The binder covers an exposed β-strand and the neighbouring helices of TsaE, a tRNA threonylcarbamoyladenosine biosynthesis protein from Nitrospirota. It is an 81-residue minibinder that lays its second strand alongside the target's strand and its first helix against the target's helices.

The target sequence, possibly one domain of the protein: MVSHSTADTERLGHMIGNGLQGGEVFALYGEVGTGKTALIRGLAAGLGAGPRTVSSPTFVLIHEYQGRLPLAHADLYRLDSAQSLPHLGLEEYFDGRTVVAVEWAERAGNELPLDRVDIRFSHQSPTERTIMITTTGLRAHEALTRIFGHAIQLQCGKLSPAPASPQRGNAPA

The starting binder: NSFGGAEYIYSFIIVREDGSYFDLEIYAPKLDLKELTAFGLALMAAFPDAIEVRLRIYRPSADGDDDDDLELLRELVLKRR

Folding the sequences together gives this model.
Amino acid sequence: MVSHSTADTERLGHMIGNGLQGGEVFALYGEVGTGKTALIRGLAAGLGAGPRTVSSPTFVLIHEYQGRLPLAHADLYRLDSAQSLPHLGLEEYFDGRTVVAVEWAERAGNELPLDRVDIRFSHQSPTERTIMITTTGLRAHEALTRIFGHAIQLQCGKLSPAPASPQRGNAPA
Amino acid sequence: NSFGGAEYIYSFIIVREDGSYFDLEIYAPKLDLKELTAFGLALMAAFPDAIEVRLRIYRPSADGDDDDDLELLRELVLKRR
């Protein structure tokens, strides 16, 4: 039996990682085993984070990786409450240069930057998975657009183009 | 503020040879056709076993109840050749 869901999620993470410019914040939500960590492995791979990634975390719940950009992975599963978040030092990583990925982001309450990318993982059935990406703030929206545009630059272009009819504006009726 | 009120849901459905599929939903401000095509092509490249990627564009439910189910506004299909 081959699990496609982990590989799929890692591939998405790799694509996203290739397009990062630094300072992006990702907040990940979903039940245990839905792919949050697989996405972060993909991000690290897309950044080229290799064996010289620092093995000693600066903070108990934060793991640091170094590739083309620095990546901080915070896993908040064991966080007792959002009031404990300042003791983790996570705010030190919101520096406009470090890519920050937060697992179990609901544990942070309102302590994460408003300008961020939220990624929610769910299963609809054994053969059906949904990953929902929401951007808040202009910088996060521009990052999403740039990430997917950059991926085209790096990938093979053997795909059929979409039809030429443009989508009508913000209120397409 | 991409997801207040008048924004869109962009569903990219990656359909694979074995009949399985993967749905990536992006809640974002409006994206033009060039951006949407780039998203679909990037997904196709990232999933080499995909036979097609379908983009469905919906108006999100403002109140979140079922009497205002998502309205499909447009569908675009990219196929692997």
């Amino acid at each position: 039996m081959v699990s496609h869901s982990t590989a799929d999620t890692e591939r998405l993470g790799h694509m996203i990682g290739n397009g990062l410019q630094g300072g992006e914040v990702f907040a990940l939500y979903g039940e245990v085993g839905t792919g949050k960590t697989a996405l972060i492995r993909g991000l690290a791979a897309g950044l080229g984070a290799g064996p010289r990634t620092v093995s000693s975390p600066t903070f108990v719940l934060i793991h640091e990786y170094q590739g083309r950009l620095p990546l901080a992975h915070a896993d908040l599963y064991r966080l007792d409450s959002a009031q404990s978040l300042p003791h983790l030092g996570l705010e030190e990583y919101f520096d406009g240069r470090t890519v920050v990925a937060v697992e179990w982001a609901e544990r942070a309450g309102n302590e994460l930057p408003l300008d961020r990318v939220d990624i929610r993982f769910s299963h609809q059935s054994p053969t059906e998975r949904t990953i929902m990406i929401t951007t808040t703030g202009l910088r996060a929206h521009e990052a999403l657009t740039r990430i997917f545009g950059h991926a085209i630059q790096l990938q093979c272009g053997k795909l059929s183009p979409a039809p030429a009819s443009p989508q009508r504006g913000n209120a397409p009726a | 503020n991409s997801f207040g009120g008048a924004e869109y849901i962009y569903s990219f459905i990656i359909v694979r040879e074995d009949g399985s599929y993967f749905d990536l939903e992006i809640y974002a401000p409006k994206l033009d056709l060039k951006e949407l095509t780039a998203f679909g092509l990037a997904l196709m490249a990232a999933f080499p076993d995909a036979i097609e990627v379908r983009l469905r564009i919906y108006r999100p439910s403002a109140d979140g109840d079922d009497d205002d189910d998502l309205e499909l506004l447009r569908e675009l299909v990219l196929k692997r050749r």

Every structure and outcome here is a computed prediction, not a laboratory measurement. Each round makes substitutions in the incumbent, the best binder so far, and is judged against it.

Q: Is the Phe39Arg, Leu43Val variant predicted to enhance binding to the target?

A: No, predicted binding falls sharply. In the binder's first helix, Phe39 rests on the target's Leu144, Thr145 and Phe148, and Leu43 on its Met15. The variant cannot be placed reliably, so its contacts are unknown. Bringing a charge to a largely nonpolar patch while shortening a nearby side chain plausibly spoils the fit, but the two effects cannot be separated. The starting design stays.

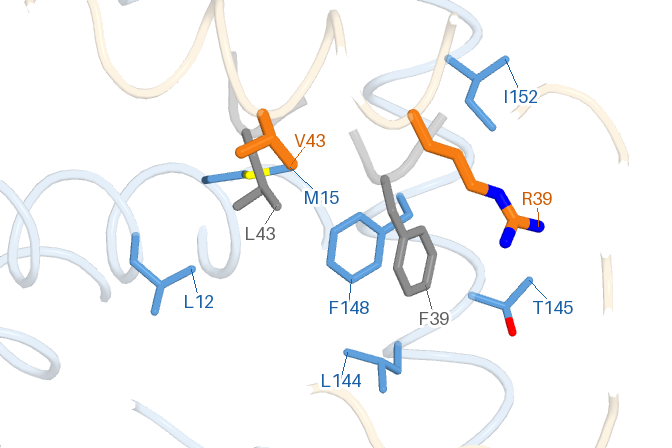
Phe39Arg and Leu43Val, with old side chains in gray, new ones in orange, and target residues including Met15, Leu144 and Phe148 in blue. Here and below, any dashes link polar atoms that lie close in one sampled model; the text counts only contacts that most of the models share.

Q: What is Arg16His likely to do to binding?

A: Likely enhance it. Arg16, on the binder's first strand, forms a salt bridge with the target's Asp8. Histidine hydrogen-bonds to Asp8 instead and also leans on the target's His4. The binder shifts, its Ser20 and Tyr21 meeting the target's Thr127 and its Phe22 reaching Leu12. The compact ring may allow closer seating than the long arginine does. This variant becomes the incumbent.

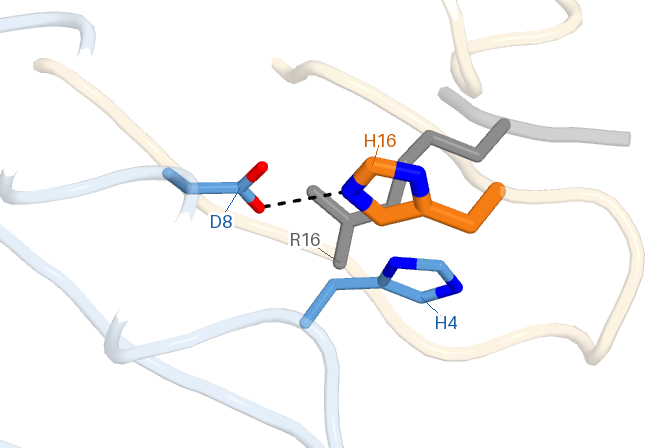
Arg16His beside the target's His4 and Asp8.

Q: How would you summarise the predicted binding consequence of Asp23Thr?

A: Essentially unaltered binding. In the binder's pairing strand, either residue makes backbone hydrogen bonds with the target's Arg129 and Ile131 and touches Thr130. The main chain seems to do the work here, and the incumbent stays.

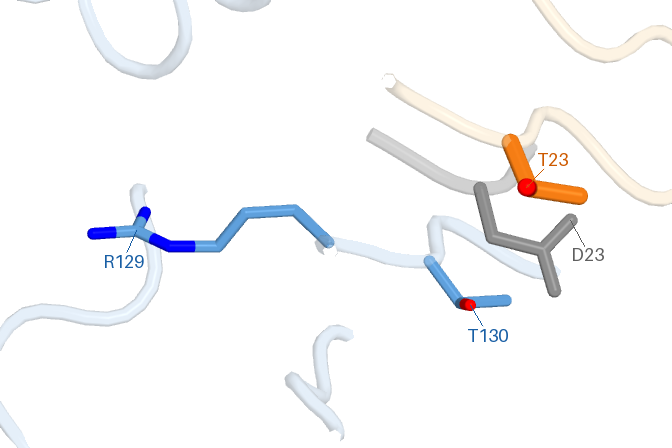
Asp23Thr with the target's Arg129 and Thr130.

Q: Can Tyr21Lys be expected to benefit engagement of the target?

A: Yes, it is predicted to be beneficial. Lysine keeps this strand position's backbone bonds to the target's Thr127 and Arg129 and still lies against Glu128, though without tyrosine's hydrogen bond to it. A positive charge near that glutamate may help, even though no salt bridge appears. Elsewhere, the binder's Phe22 gains the target's Thr9, while its Asp49 loses a salt bridge to the target's Arg11. Lys21 is carried forward.

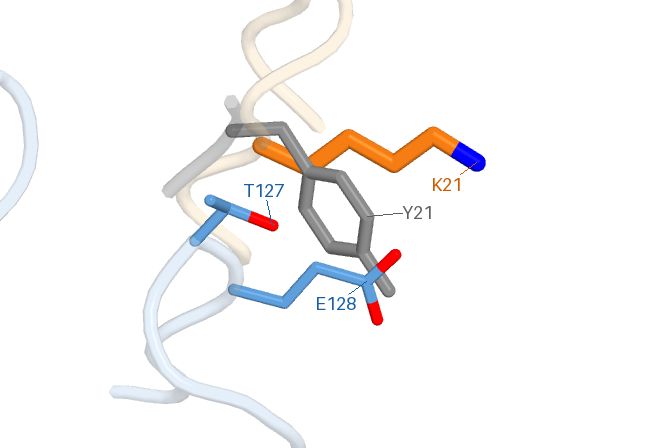
Tyr21Lys with the target's Thr127 and Glu128.

Q: Does the Phe39Tyr variant enhance predicted binding?

A: No, it reduces it. In the incumbent, the binder's helical Phe39 nestles among the target's Met15, Phe148, Ala151 and Ile152, whereas tyrosine keeps only Phe148. The added hydroxyl is probably hard to accommodate in such nonpolar surroundings. The binder's Asp49 regains its salt bridge, but the substitution is dropped.

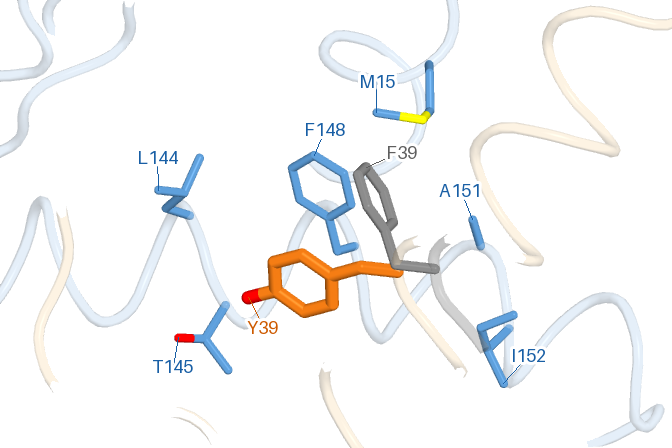
Phe39Tyr among target residues including Met15, Phe148, Ala151 and Ile152.

Q: What are Leu24Ile and Arg81Gln together likely to do to binding?

A: Likely enhance it. Leu24, in the pairing strand, touches the target's Leu12, Ile131 and Ile133, while isoleucine touches only Leu12. Position 81, the binder's last residue, has no lasting target contact in either form. The binder's Asp49 bridges to the target's Arg11 again, and its Glu25 leaves the target's Met132. These contacts do not clearly explain the gain. Isoleucine's β-branched shape may steady the strand, but neither substitution is tested alone. Both enter the incumbent.

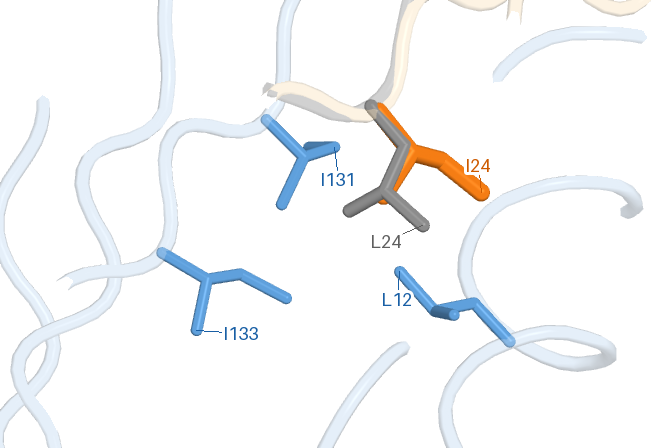
Leu24Ile with the target's Leu12, Ile131 and Ile133.

Q: How would you summarise the predicted consequence of Phe39Tyr in this new incumbent?

A: Reduced binding. Tyrosine again holds the target's Phe148 but gives up Met15, Ala151 and Ile152. The binder shifts, bringing its Leu43 onto Phe148 and its Glu25 onto the target's Met132, which apparently does not make up for the displaced ring. Phe39 stays.

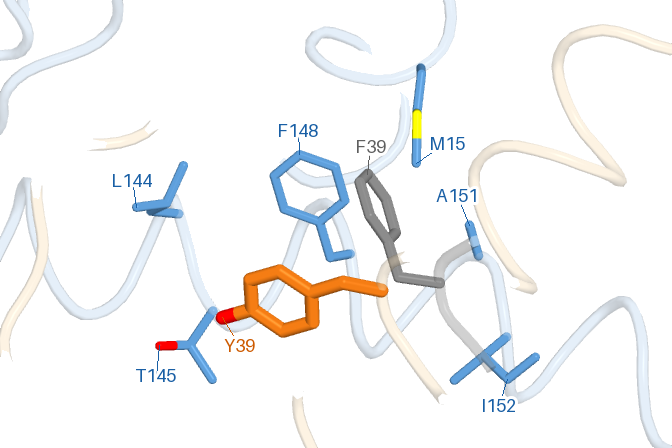
Phe39Tyr near the target's Met15, Phe148, Ala151 and Ile152.

Q: Can Asp23Thr with Glu25Tyr be regarded as beneficial for engagement of the target?

A: No, the pair is predicted to be detrimental. Both strand positions keep their backbone bonds. Thr23 loses touch with the target's Thr130, while Tyr25 retains it and adds Met132, and the binder's Ala46 reaches the target's Met15. Since Asp23Thr alone was neutral in an earlier incumbent, suspicion falls on the tyrosine, although its contacts reveal no fault. Neither is kept.

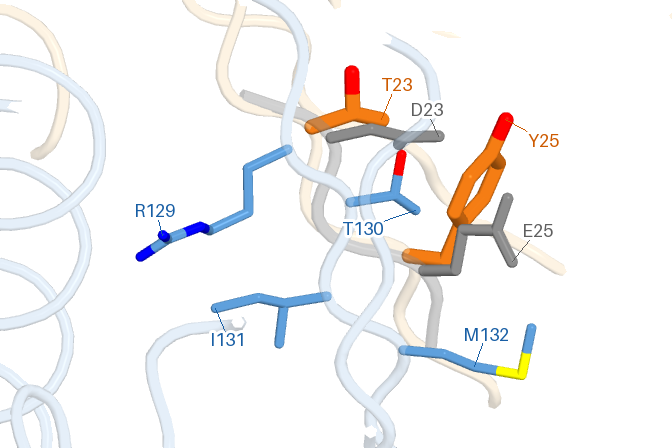
Asp23Thr and Glu25Tyr with the target's Arg129, Thr130, Ile131 and Met132.

Q: Is the Asp18Glu variant predicted to enhance binding?

A: No, predicted binding is about the same. Asp18, in a binder loop, only grazes the target's His4. The longer glutamate rests against it and forms a hydrogen bond, but at this edge of the interface such a bond may be worth little more than one to water. The incumbent stands.

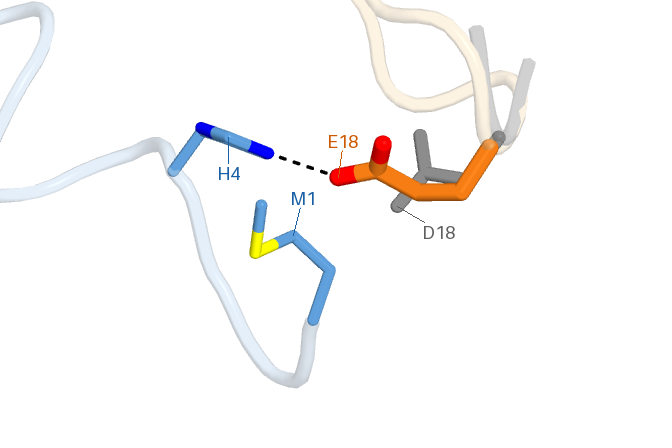
Asp18Glu near the target's Met1 and His4.

Q: What is Glu25Tyr paired with Lys79Asp likely to do to binding?

A: Likely diminish it greatly. Tyr25 again keeps the strand pairing and lies across the target's Thr130 and Met132. Position 79, on the binder's fourth strand, has no stable target contact before or after. The binder's Leu31 and Asp49 newly touch the target's Phe148 and His4, respectively, so the contacts leave the loss unexplained. The charge reversal might unsettle the binder's own fold, but its share cannot be separated from the tyrosine's. Both are discarded.

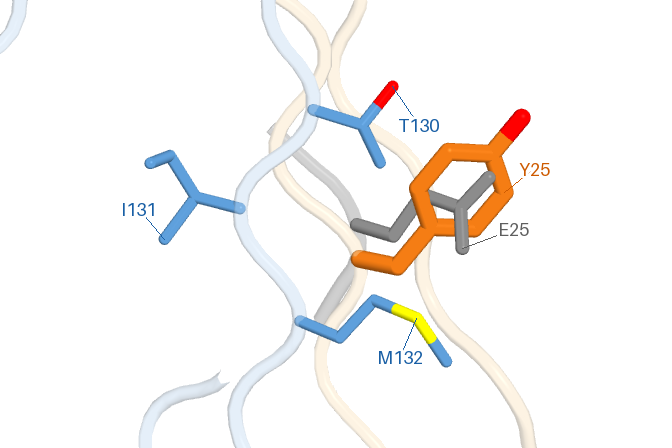
Glu25Tyr with the target's Thr130, Ile131 and Met132.

Q: How would you summarise the predicted binding consequence of Ser61Tyr with Val77Thr?

A: Little or no change. Position 61 lies in a binder loop and position 77 on its fourth strand. Neither engages the target with its old or new side chain, which probably explains the indifference. The incumbent remains.

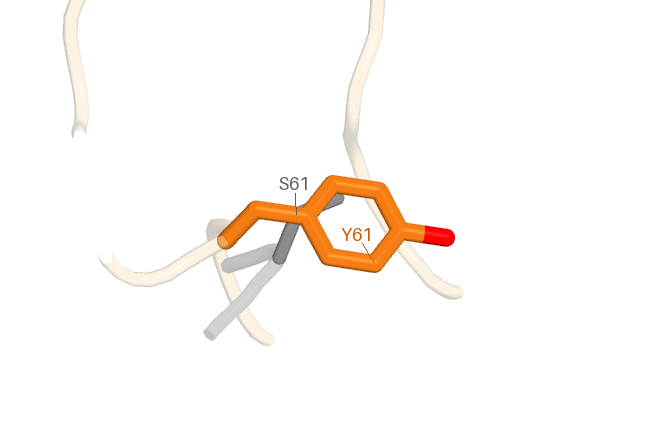
Ser61Tyr, with no target residue near enough to draw.

Q: Can Asp69Glu with Val77Thr be expected to benefit engagement?

A: No, the pair is predicted to be inconsequential. Glutamate lengthens a binder loop side chain without changing its charge, and threonine adds polarity while keeping valine's shape. Both positions stay clear of the target, and neither substitution is adopted.

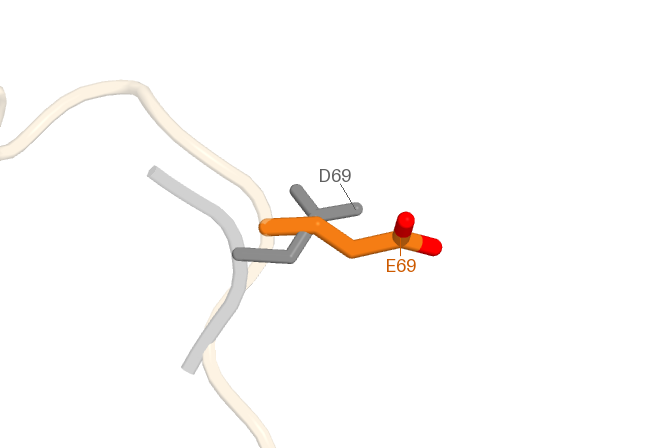
Asp69Glu, with no target residue in drawing range.

Q: Does the Tyr27Phe, Asp69Glu variant enhance predicted binding?

A: No, it stays roughly level. In the pairing strand, phenylalanine lies on the target's Met132 and Thr134 and bonds through its backbone to Ile133, just as tyrosine does, so the hydroxyl appears dispensable. Glu69 remains out of contact, and the binder's Glu25 picks up Met132. The incumbent is retained.

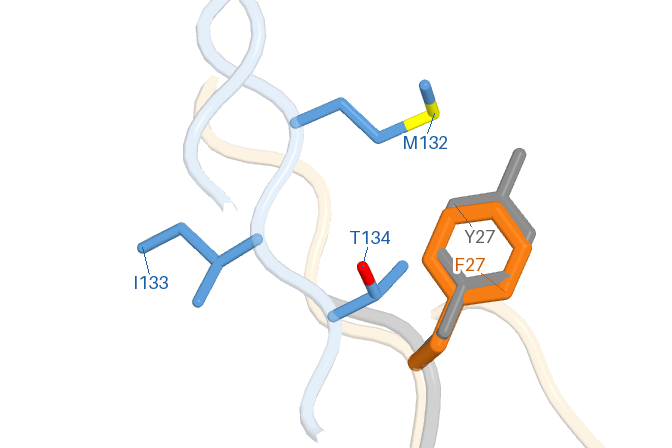
Tyr27Phe with the target's Met132, Ile133 and Thr134.

Q: What are Leu55Ile and Asp69Glu likely to do to binding?

A: Likely nothing much. Position 55, on the binder's third strand, exchanges one nonpolar side chain for its isomer and, like position 69, makes no persistent target contact either way. The binder's Glu25 again touches the target's Met132 without evident benefit, and the incumbent holds.

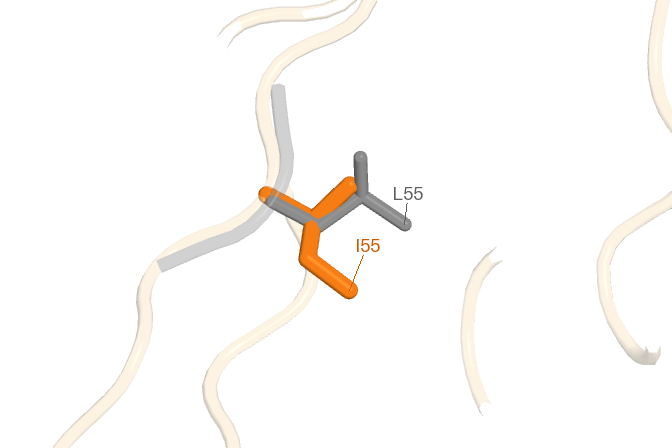
Leu55Ile, with no target residue close enough to show.

Q: How would you summarise the predicted binding consequence of Phe39Tyr with Asp69Glu?

A: Reduced binding. Tyr39 once more keeps only the target's Phe148, losing Met15, Ala151 and Ile152, while Glu69 stays out of contact. The binder shifts, and among other changes its Pro29 leaves the target's His141 and its Leu41 reaches the target's Leu159. Tyrosine is the probable cause, since it is also unfavorable alone. Neither substitution is kept.

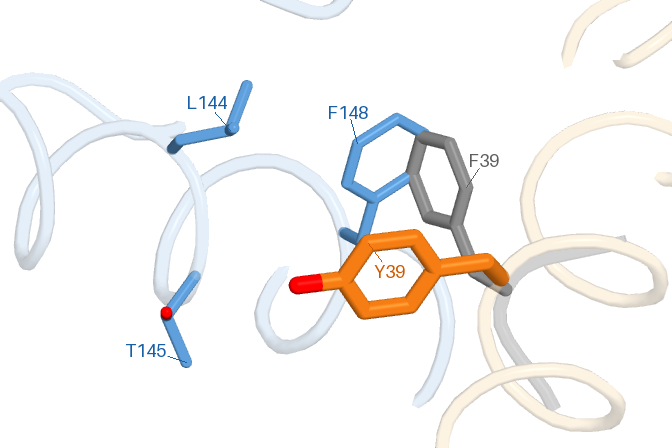
Phe39Tyr with the target's Leu144, Thr145 and Phe148, the old binder overlaid on the new pose.

The best design overall carries Arg16His, Tyr21Lys, Leu24Ile and Arg81Gln. It is predicted to bind far better than the starting design, with a confidently modelled interface.

Its sequence: NSFGGAEYIYSFIIVHEDGSKFDIEIYAPKLDLKELTAFGLALMAAFPDAIEVRLRIYRPSADGDDDDDLELLRELVLKRQ

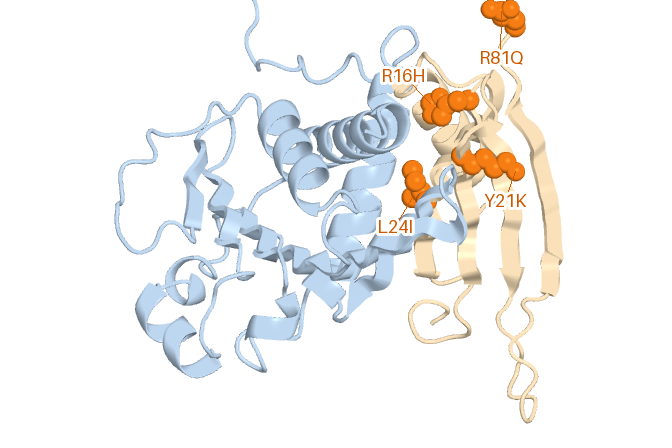
The final complex, with the target in pale blue, the binder in pale orange, and side chains that differ from the start as orange spheres.

For this target, the predictions favor a strand whose positions 21, 23, 25 and 27 pair through the backbone with the target's Thr127, Arg129, Ile131 and Ile133. Lysine is preferred to tyrosine at 21, aspartate or threonine serves at 23, and either tyrosine or phenylalanine suits 27. Histidine is favored over arginine at 16, facing the target's His4 and Asp8.

Nonpolar side chains supply most of the remaining interface. The binder's Phe22, Ile24 and Phe47 gather around the target's Leu12, with Ile24 supported only in company with Gln81. Its Ile26 meets the target's Phe148 and its Leu43 meets Met15, while Phe39 sits among Met15, Phe148, Ala151 and Ile152.

The predictions argue against tyrosine at 39 and, less directly because they are only tested in pairs, against Arg39 with Val43 and against Tyr25 with either Thr23 or Asp79. Extra contacts alone do not guarantee a predicted gain, and the substitutions tried away from the target at 55, 61, 69 and 77 bring none.